Target: Helix-turn-helix domain-containing protein, from PVC group (possibly one domain of it): MTDLAHHPASLEKLFHEPSRLAILSALCTARKGLSFTELRDQCHLTDGNLSRHLKALEAERVVRIRKTFVGDKPRTTVELTHDGLGRFSLYLDTLAAVLQDARRAARHEPSSFSATSTPLGSHA
Binder, starting design: LIAELRRVRDELIEAYEEYVRLLQRLMGSGGPTRAEIRRVLRVIRRIKEKKAELEALEELIRRAAQ

Folding the sequences together gives this model.
Amino acid sequence: MTDLAHHPASLEKLFHEPSRLAILSALCTARKGLSFTELRDQCHLTDGNLSRHLKALEAERVVRIRKTFVGDKPRTTVELTHDGLGRFSLYLDTLAAVLQDARRAARHEPSSFSATSTPLGSHA
Amino acid sequence: LIAELRRVRDELIEAYEEYVRLLQRLMGSGGPTRAEIRRVLRVIRRIKEKKAELEALEELIRRAAQ
């Protein structure tokens, strides 16, 4: 039985979705945060898709969403929290370890023997 | 079919490896350019494409095993 809380190589499912990888990649390299519009445009997402992902990430306290005003115009900025940065950094380190294991498994496979094993594309 | 599955899996692994390397390097530098971020996002797009391709191949194999 695998207990995810006690398995150091386990990957957080919160970060598996490629759109979330894109959002977090943009935020972790923009320490001051990004506006909603900047993030949407960089990640090539619709308003609705970005909003849904941000709500999920905010619920886990990975991002912080701030609403301010520049004059009368609202401005929404998004930034990665301290805990979010730590969790994402751990995710990247864990992913590197999983990739090393996947490389070792690929080198030792007979051509027909393990082709249906769980590759990264199924669960990464 | 099995050889194709193996090739796509290896390409997906390579894409993830490139993603991790690029992003960790940019996190260690001061102020990445917009072009550098765009490159990371392009690799993420390739990851998405390879994941979809791999899932399709796995489904074909699963159906043939029934």
The structures and effects described here were computed with a structure prediction model, not measured, and may not reflect real binding.

**Design 1: Glu18Ala**

Glu18 sat in the first helix of the binder and had no lasting contact with the target. The mutation replaced its charged side chain with a small methyl group. By the calculation the change was neutral, and the incumbent was kept. Ala18 made no contact either. Binder Ile13 lost its contact with target Ala102, but this did not register in the outcome. The likely reason is that position 18 lies outside the working interface.

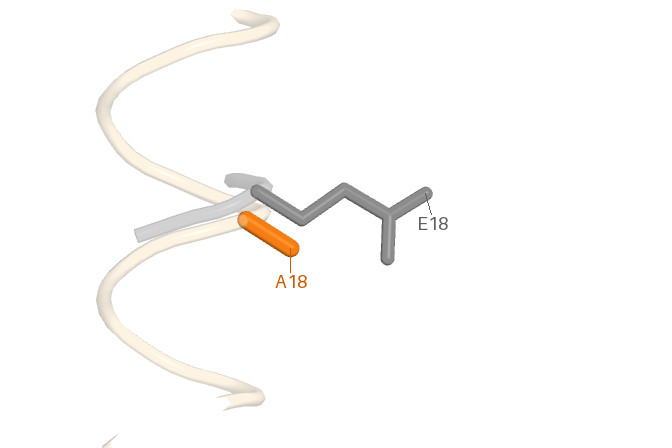
Close-up of Glu18Ala, with the old side chain in gray and the new one in orange; target residues would be blue, but none is close enough to be drawn. Each close-up shows one of several predicted models, with close polar atoms joined by dashes; the text counts only contacts that most of the models share.

**Design 2: Glu14Pro**

Glu14, also in the first helix, formed a salt bridge with target Arg103. Proline has no charge and usually suits the middle of a helix poorly. The calculation neither favored nor disfavored the swap, so the incumbent stood. Pro14 kept only a slight contact with Arg103. Binder Glu17 also paired with this arginine in the starting design, which may be why losing one acidic partner cost little.

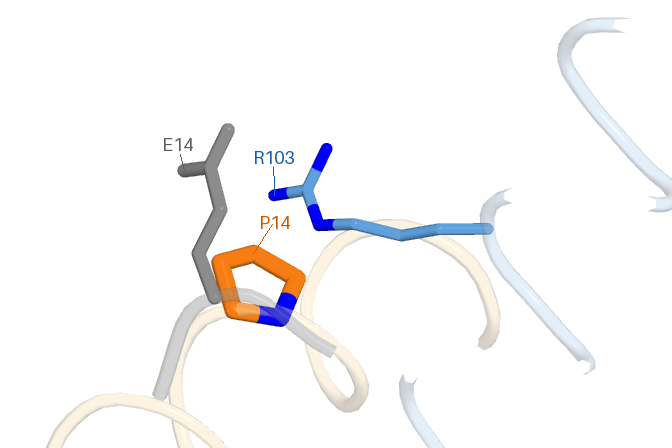
Close-up of Glu14Pro beside target Arg103.

**Design 3: Arg9Gln**

In the incumbent, Arg9 of the first helix lay against target Ala106 and formed a salt bridge with target Glu109. Glutamine is polar but uncharged. No clear preference emerged from the calculation, and Arg9 was retained. Gln9 gave up both contacts and rested on target Phe113 instead. A polar side chain is probably tolerable here even without the ion pair.

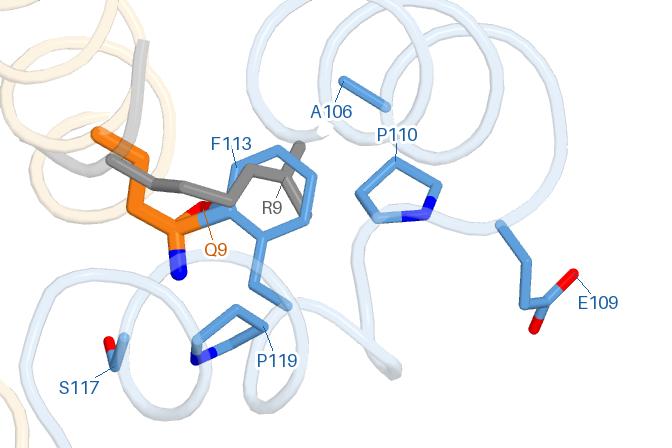
Close-up of Arg9Gln, with target Ala106, Glu109 and Phe113 among the residues drawn.

**Design 4: Asp10Gly**

Asp10 was next along the first helix and only grazed target Ala106. Glycine removed the side chain altogether. This mutation too was neutral by the calculation, leaving the incumbent unchanged. Gly10 had no lasting contact with the target. Since the aspartate had contributed so little contact, there was probably little to lose.

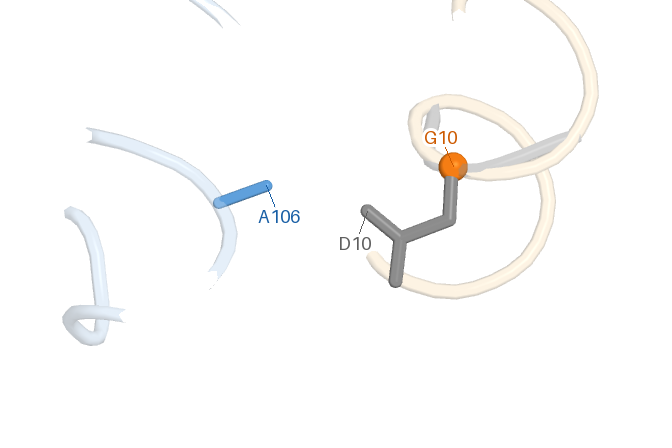
Close-up of Asp10Gly near target Ala106.

**Design 5: Ile13Val**

Ile13 faced the target from the first helix, touching Ala102 and the carbon-rich part of Arg103. Valine is also hydrophobic but one carbon shorter. The calculation rated the two about equally, and isoleucine stayed in the incumbent. Val13 contacted target Leu99 in place of Ala102 and Arg103. One hydrophobic contact appears to have stood in for the others.

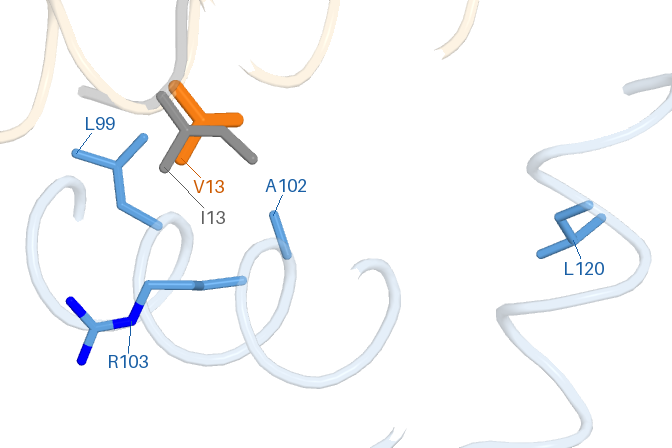
Close-up of Ile13Val, with target Leu99, Ala102 and Arg103 among the residues drawn.

**Design 6: Glu55Asn**

Glu55 lay in the second helix of the binder, without a lasting contact to the target. Asparagine is shorter and neutral, though still polar. The mutation was neither favored nor disfavored by the calculation, and the incumbent carried on as it was. Asn55 made no lasting contact either, which is probably why the loss of charge had no visible effect.

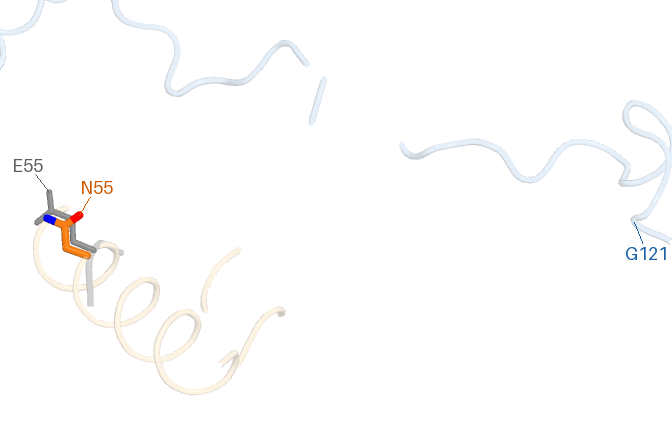
Close-up of Glu55Asn, with target Gly121 drawn.

**Design 7: Gln24Arg**

Gln24, near the end of the first helix, lay against target Leu92 and hydrogen-bonded to target Asp93. Arginine is longer and positively charged. This mutation was favored by the calculation and became part of the incumbent. Arg24 formed a salt bridge with Asp93, and binder Tyr16 gained a contact with target His16. The likely benefit is charge: an acidic target residue was now met by a basic one.

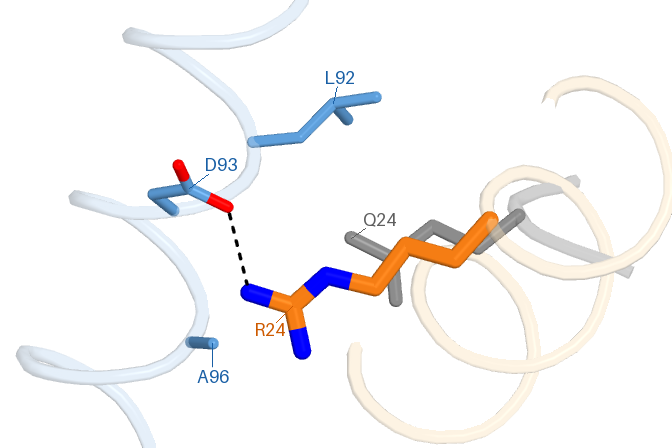
Close-up of Gln24Arg near target Leu92, Asp93 and Ala96.

**Design 8: Tyr19His**

Tyr19 occupied the middle of the first helix, where it touched target Leu21 and Leu92 and hydrogen-bonded to target Ser25. Histidine is aromatic too, but smaller and more polar. The calculation strongly disfavored it, and Tyr19 was kept. The model could no longer place the binder with confidence, so no new contacts can be described. Histidine probably covers the two leucines less well.

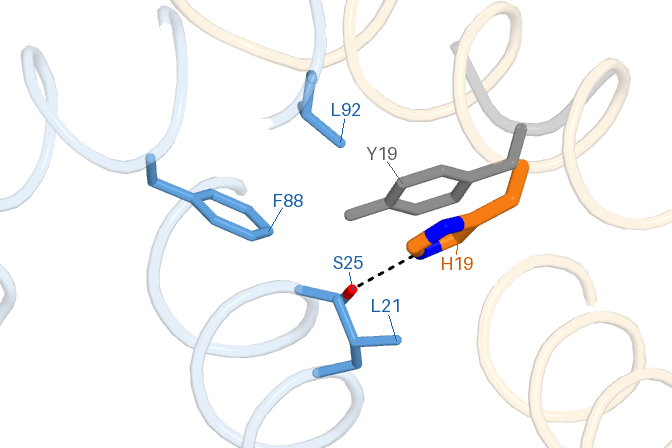
Close-up of Tyr19His, with target Leu21, Ser25, Phe88 and Leu92 drawn.

**Design 9: Val40Thr**

Val40, in the second helix, made only a marginal contact with target Ser25. Threonine is similar in size but carries a hydroxyl group. The outcome was neutral by the calculation, and the valine remained. Thr40 kept the same marginal contact. Nearby, binder Met27 gained contacts with target Leu85 and Ser89, while binder Leu23 lost its contact with Ser25. The close match in size probably explains the tolerance.

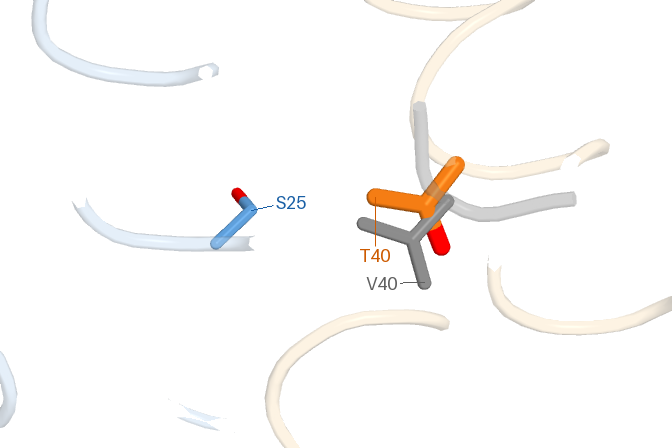
Close-up of Val40Thr beside target Ser25.

**Design 10: Leu26Asn**

Leu26 stood near the end of the first helix and made slight contact with target Thr29. Asparagine exchanged a hydrophobic side chain for a polar one. The calculation saw no real difference, and the incumbent kept its leucine. Asn26 lost the contact with Thr29, while binder Ile37 gained contacts with target Ser25 and Ala26. Those gains may have offset the small loss.

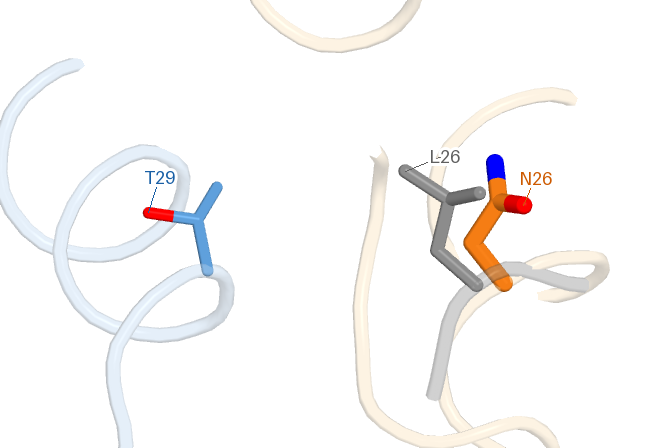
Close-up of Leu26Asn near target Thr29.

**Design 11: Val40Phe**

This design returned to Val40 and its marginal contact with target Ser25, this time introducing a much larger aromatic side chain. Phenylalanine was strongly disfavored by the calculation, and Val40 stayed in place. The model gave no trustworthy placement of the binder, so the contacts cannot show what failed. Threonine, close to valine in size, had been neutral here, which suggests that bulk was the problem.

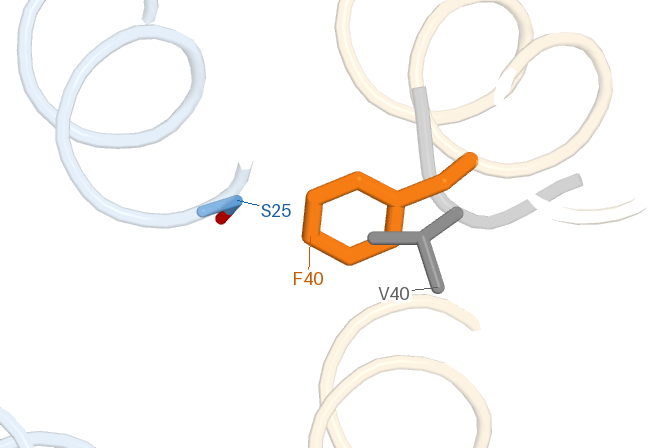
Close-up of Val40Phe beside target Ser25.

**Design 12: Asp10Ile**

Asp10, with its faint contact to target Ala106, was changed to a bulky hydrophobic residue. As with glycine at this position, the result was neutral by the calculation, and the aspartate was kept. Ile10 made no lasting contact with the target, and binder Glu17 lost its contact with target Arg103. Position 10 probably lies too far out for its side chain to matter much.

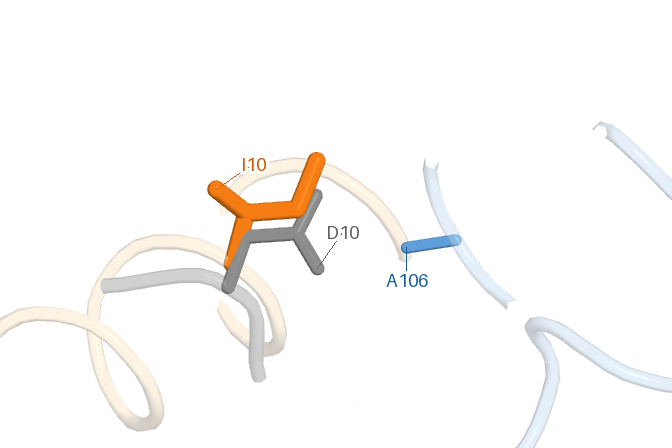
Close-up of Asp10Ile near target Ala106.

**Design 13: Ala3Glu**

Ala3, close to the start of the first helix, had no lasting contact with the target. Glutamate brought in length and a negative charge. The calculation showed no preference, so the incumbent did not change. Glu3 found no lasting partner, and Glu17 again lost a contact with target Arg103. A charge without a partner would be expected to add little.

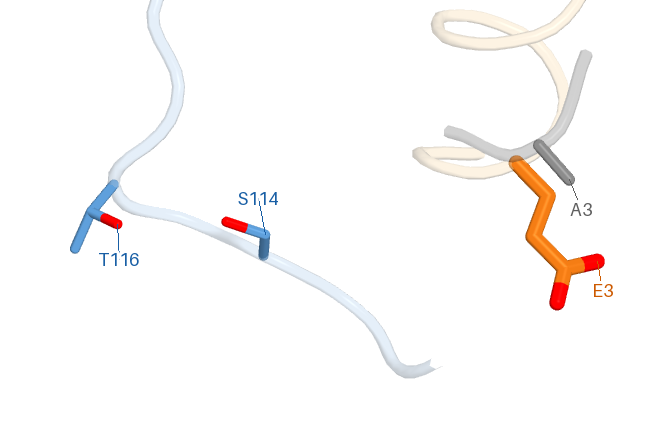
Close-up of Ala3Glu, with target Ser114 and Thr116 drawn.

**Design 14: Lys48Leu**

Lys48 was a second-helix residue resting against target Pro18. Leucine removed its positive charge and left a shorter, hydrophobic side chain. The mutation was strongly disfavored by the calculation, and Lys48 was retained. Yet Leu48 still touched Pro18, and no other contact changes were seen. The contacts therefore do not explain the size of the penalty.

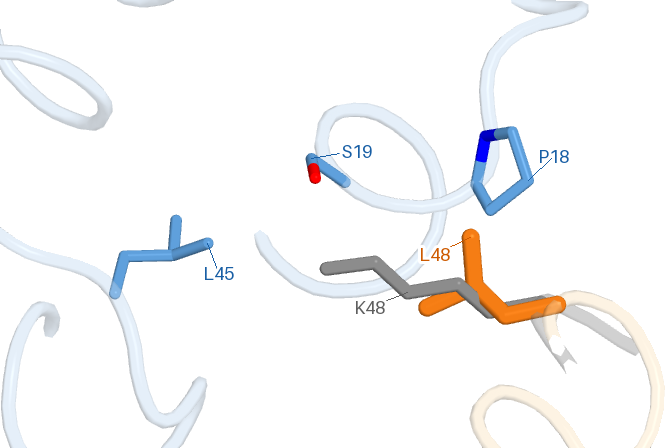
Close-up of Lys48Leu, with target Pro18, Ser19 and Leu45 drawn.

**Design 15: Arg9Leu**

Arg9, which formed a salt bridge with target Glu109 in the incumbent, was replaced by an uncharged, hydrophobic residue. The calculation strongly disfavored this change, and the arginine stayed. Leu9 had no lasting contact, and the whole binder shifted on the target. Binder Ile13, Tyr16 and Tyr19 lost contacts with target Arg103, His16 and Leu21 respectively, while binder Lys51 gained a hydrogen bond to the backbone of His16. Glutamine, equally uncharged, had been neutral in the earlier incumbent, so the lack of polarity may matter more than the lost charge.

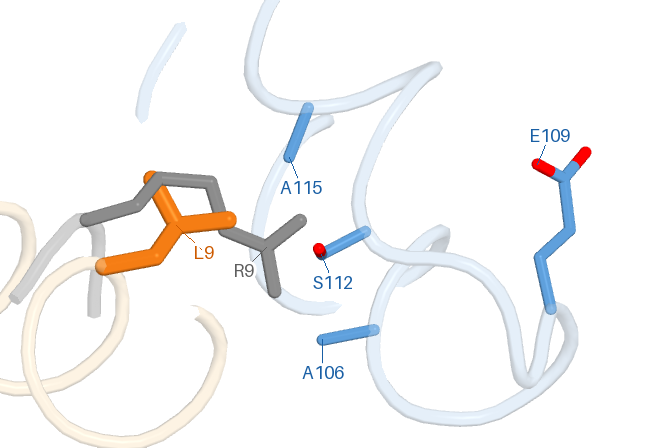
Close-up of Arg9Leu, with target Ala106, Glu109, Ser112 and Ala115 drawn.

**Design 16: Lys48Trp**

Lys48 and its contact with target Pro18 were tested again, now with a large aromatic side chain. The calculation placed this design level with the incumbent, which kept its lysine. Trp48 spread over target His16, Glu17, Pro18 and Leu21. Binder Tyr16 gained a hydrogen bond to His16 and binder Leu41 a contact with target Cys43, but Glu17 and Tyr19 of the binder lost contacts with target Arg103 and Leu21. These losses may have balanced the gains. Because tryptophan also lacks a positive charge, losing the charge cannot alone account for the leucine result.

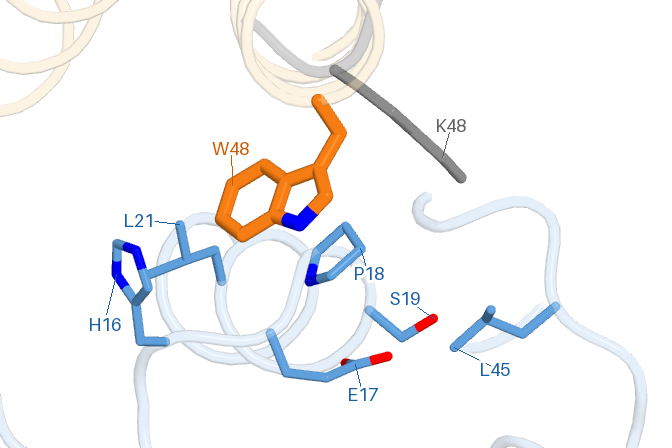
Close-up of Lys48Trp, with target His16, Glu17, Pro18 and Leu21 among the residues drawn.

**Design 17: Val20Leu**

Val20, in the first helix, touched target Leu95. Leucine is hydrophobic as well, but one carbon longer. It was favored by the calculation and joined Arg24 in the incumbent. Leu20 reached target Leu92, Leu95 and Ala96, although binder Glu17 lost contacts with target Leu99 and Arg103. The broader hydrophobic contact is the likely reason for the gain.

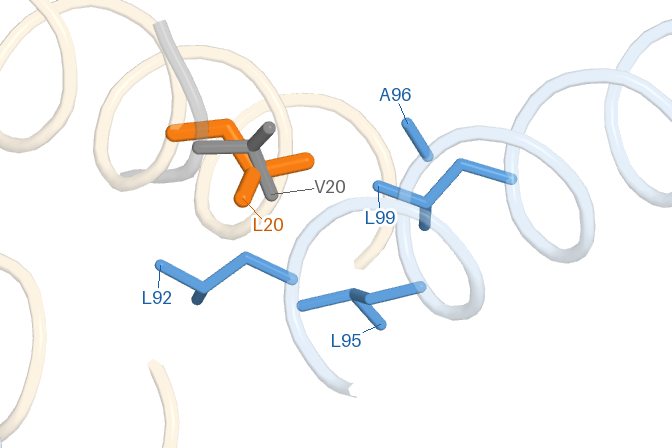
Close-up of Val20Leu against target Leu92, Leu95, Ala96 and Leu99.

**Design 18: Pro32Ser**

Pro32 sat in the loop between the binder's helices, against target Thr29. Serine is smaller and polar. The mutation was neutral by the calculation, and the proline was kept. Ser32 hydrogen-bonded to Thr29, and binder Lys51 gained a hydrogen bond to target His16. One kind of contact with Thr29 was apparently exchanged for another of similar worth.

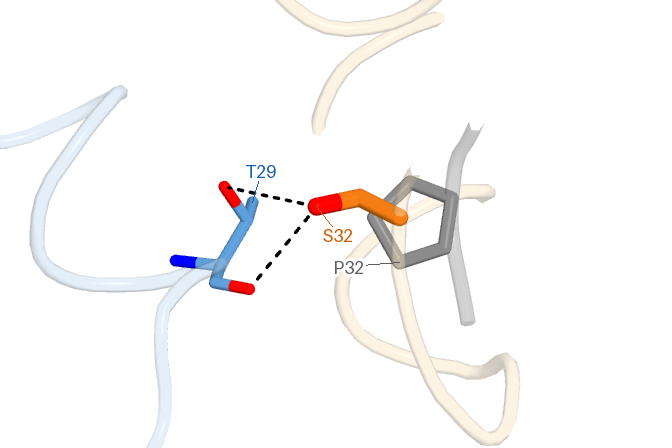
Close-up of Pro32Ser beside target Thr29.

**Design 19: Leu41Met**

Leu41 lay in the second helix, in contact with target Ala22 and Gln42. Methionine is also hydrophobic, but longer and more flexible. The calculation favored it, and it was added to the incumbent. Met41 touched target Ala22, Ala26 and Cys43, while binder Ile37 took up a contact with Gln42. The longer side chain probably suited this patch of small residues.

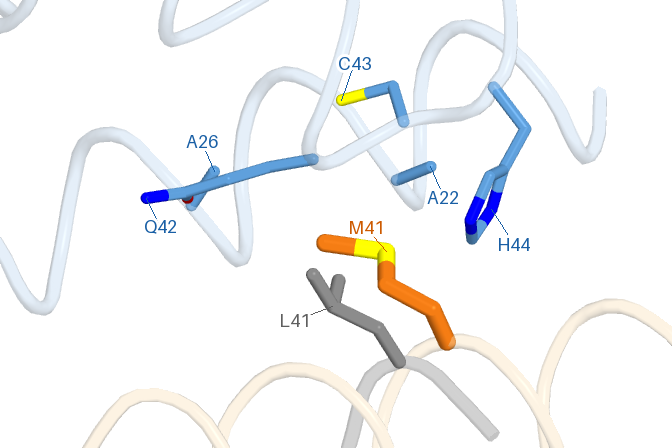
Close-up of Leu41Met, with target Ala22, Ala26, Gln42, Cys43 and His44 drawn.

**Final design and what the target wants**

The last incumbent, carrying Gln24Arg + Val20Leu + Leu41Met, was the best design overall and was strongly favored over the starting design by the calculation.
Final design: LIAELRRVRDELIEAYEEYLRLLRRLMGSGGPTRAEIRRVMRVIRRIKEKKAELEALEELIRRAAQ

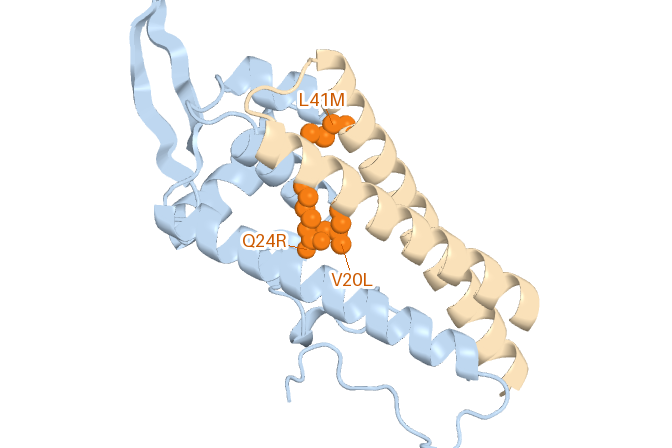
The whole final complex, with the target in pale blue, the binder in pale orange and the side chains that differ from the start as orange spheres.

The predictions favor a hydrophobic stripe along the first helix, flanked by charges. Position 20 does better with leucine than with valine, over target Leu92, Leu95 and Ala96. Position 19 favors tyrosine, which meets Leu21, Leu92 and Ser25; histidine is best avoided. Position 13 accepts either isoleucine or valine. Leu23 was never varied, but it touches Ser25, Cys28, Phe88 and Leu92 in the final model.

Among the charged positions, arginine at 24 is favored opposite Asp93. Position 9 seems to need a polar side chain near Glu109: arginine and glutamine were equivalent, while leucine was strongly disfavored. An acidic residue at 14 appears dispensable.

On the second helix, position 41 favors methionine against Ala22, Ala26 and Cys43. Position 40 should stay small, since threonine was tolerated and phenylalanine was not. Position 48 accepts lysine or tryptophan near Pro18 but not leucine, for reasons the contacts leave open. In the loop, proline and serine serve equally well at position 32.

Positions 3, 10, 18, 26 and 55 tolerated every change tried, so they offer freedom but little expected gain. One feature remains unresolved: binder Glu58 lies close to target Asp3, and two like charges so near each other would be expected to repel.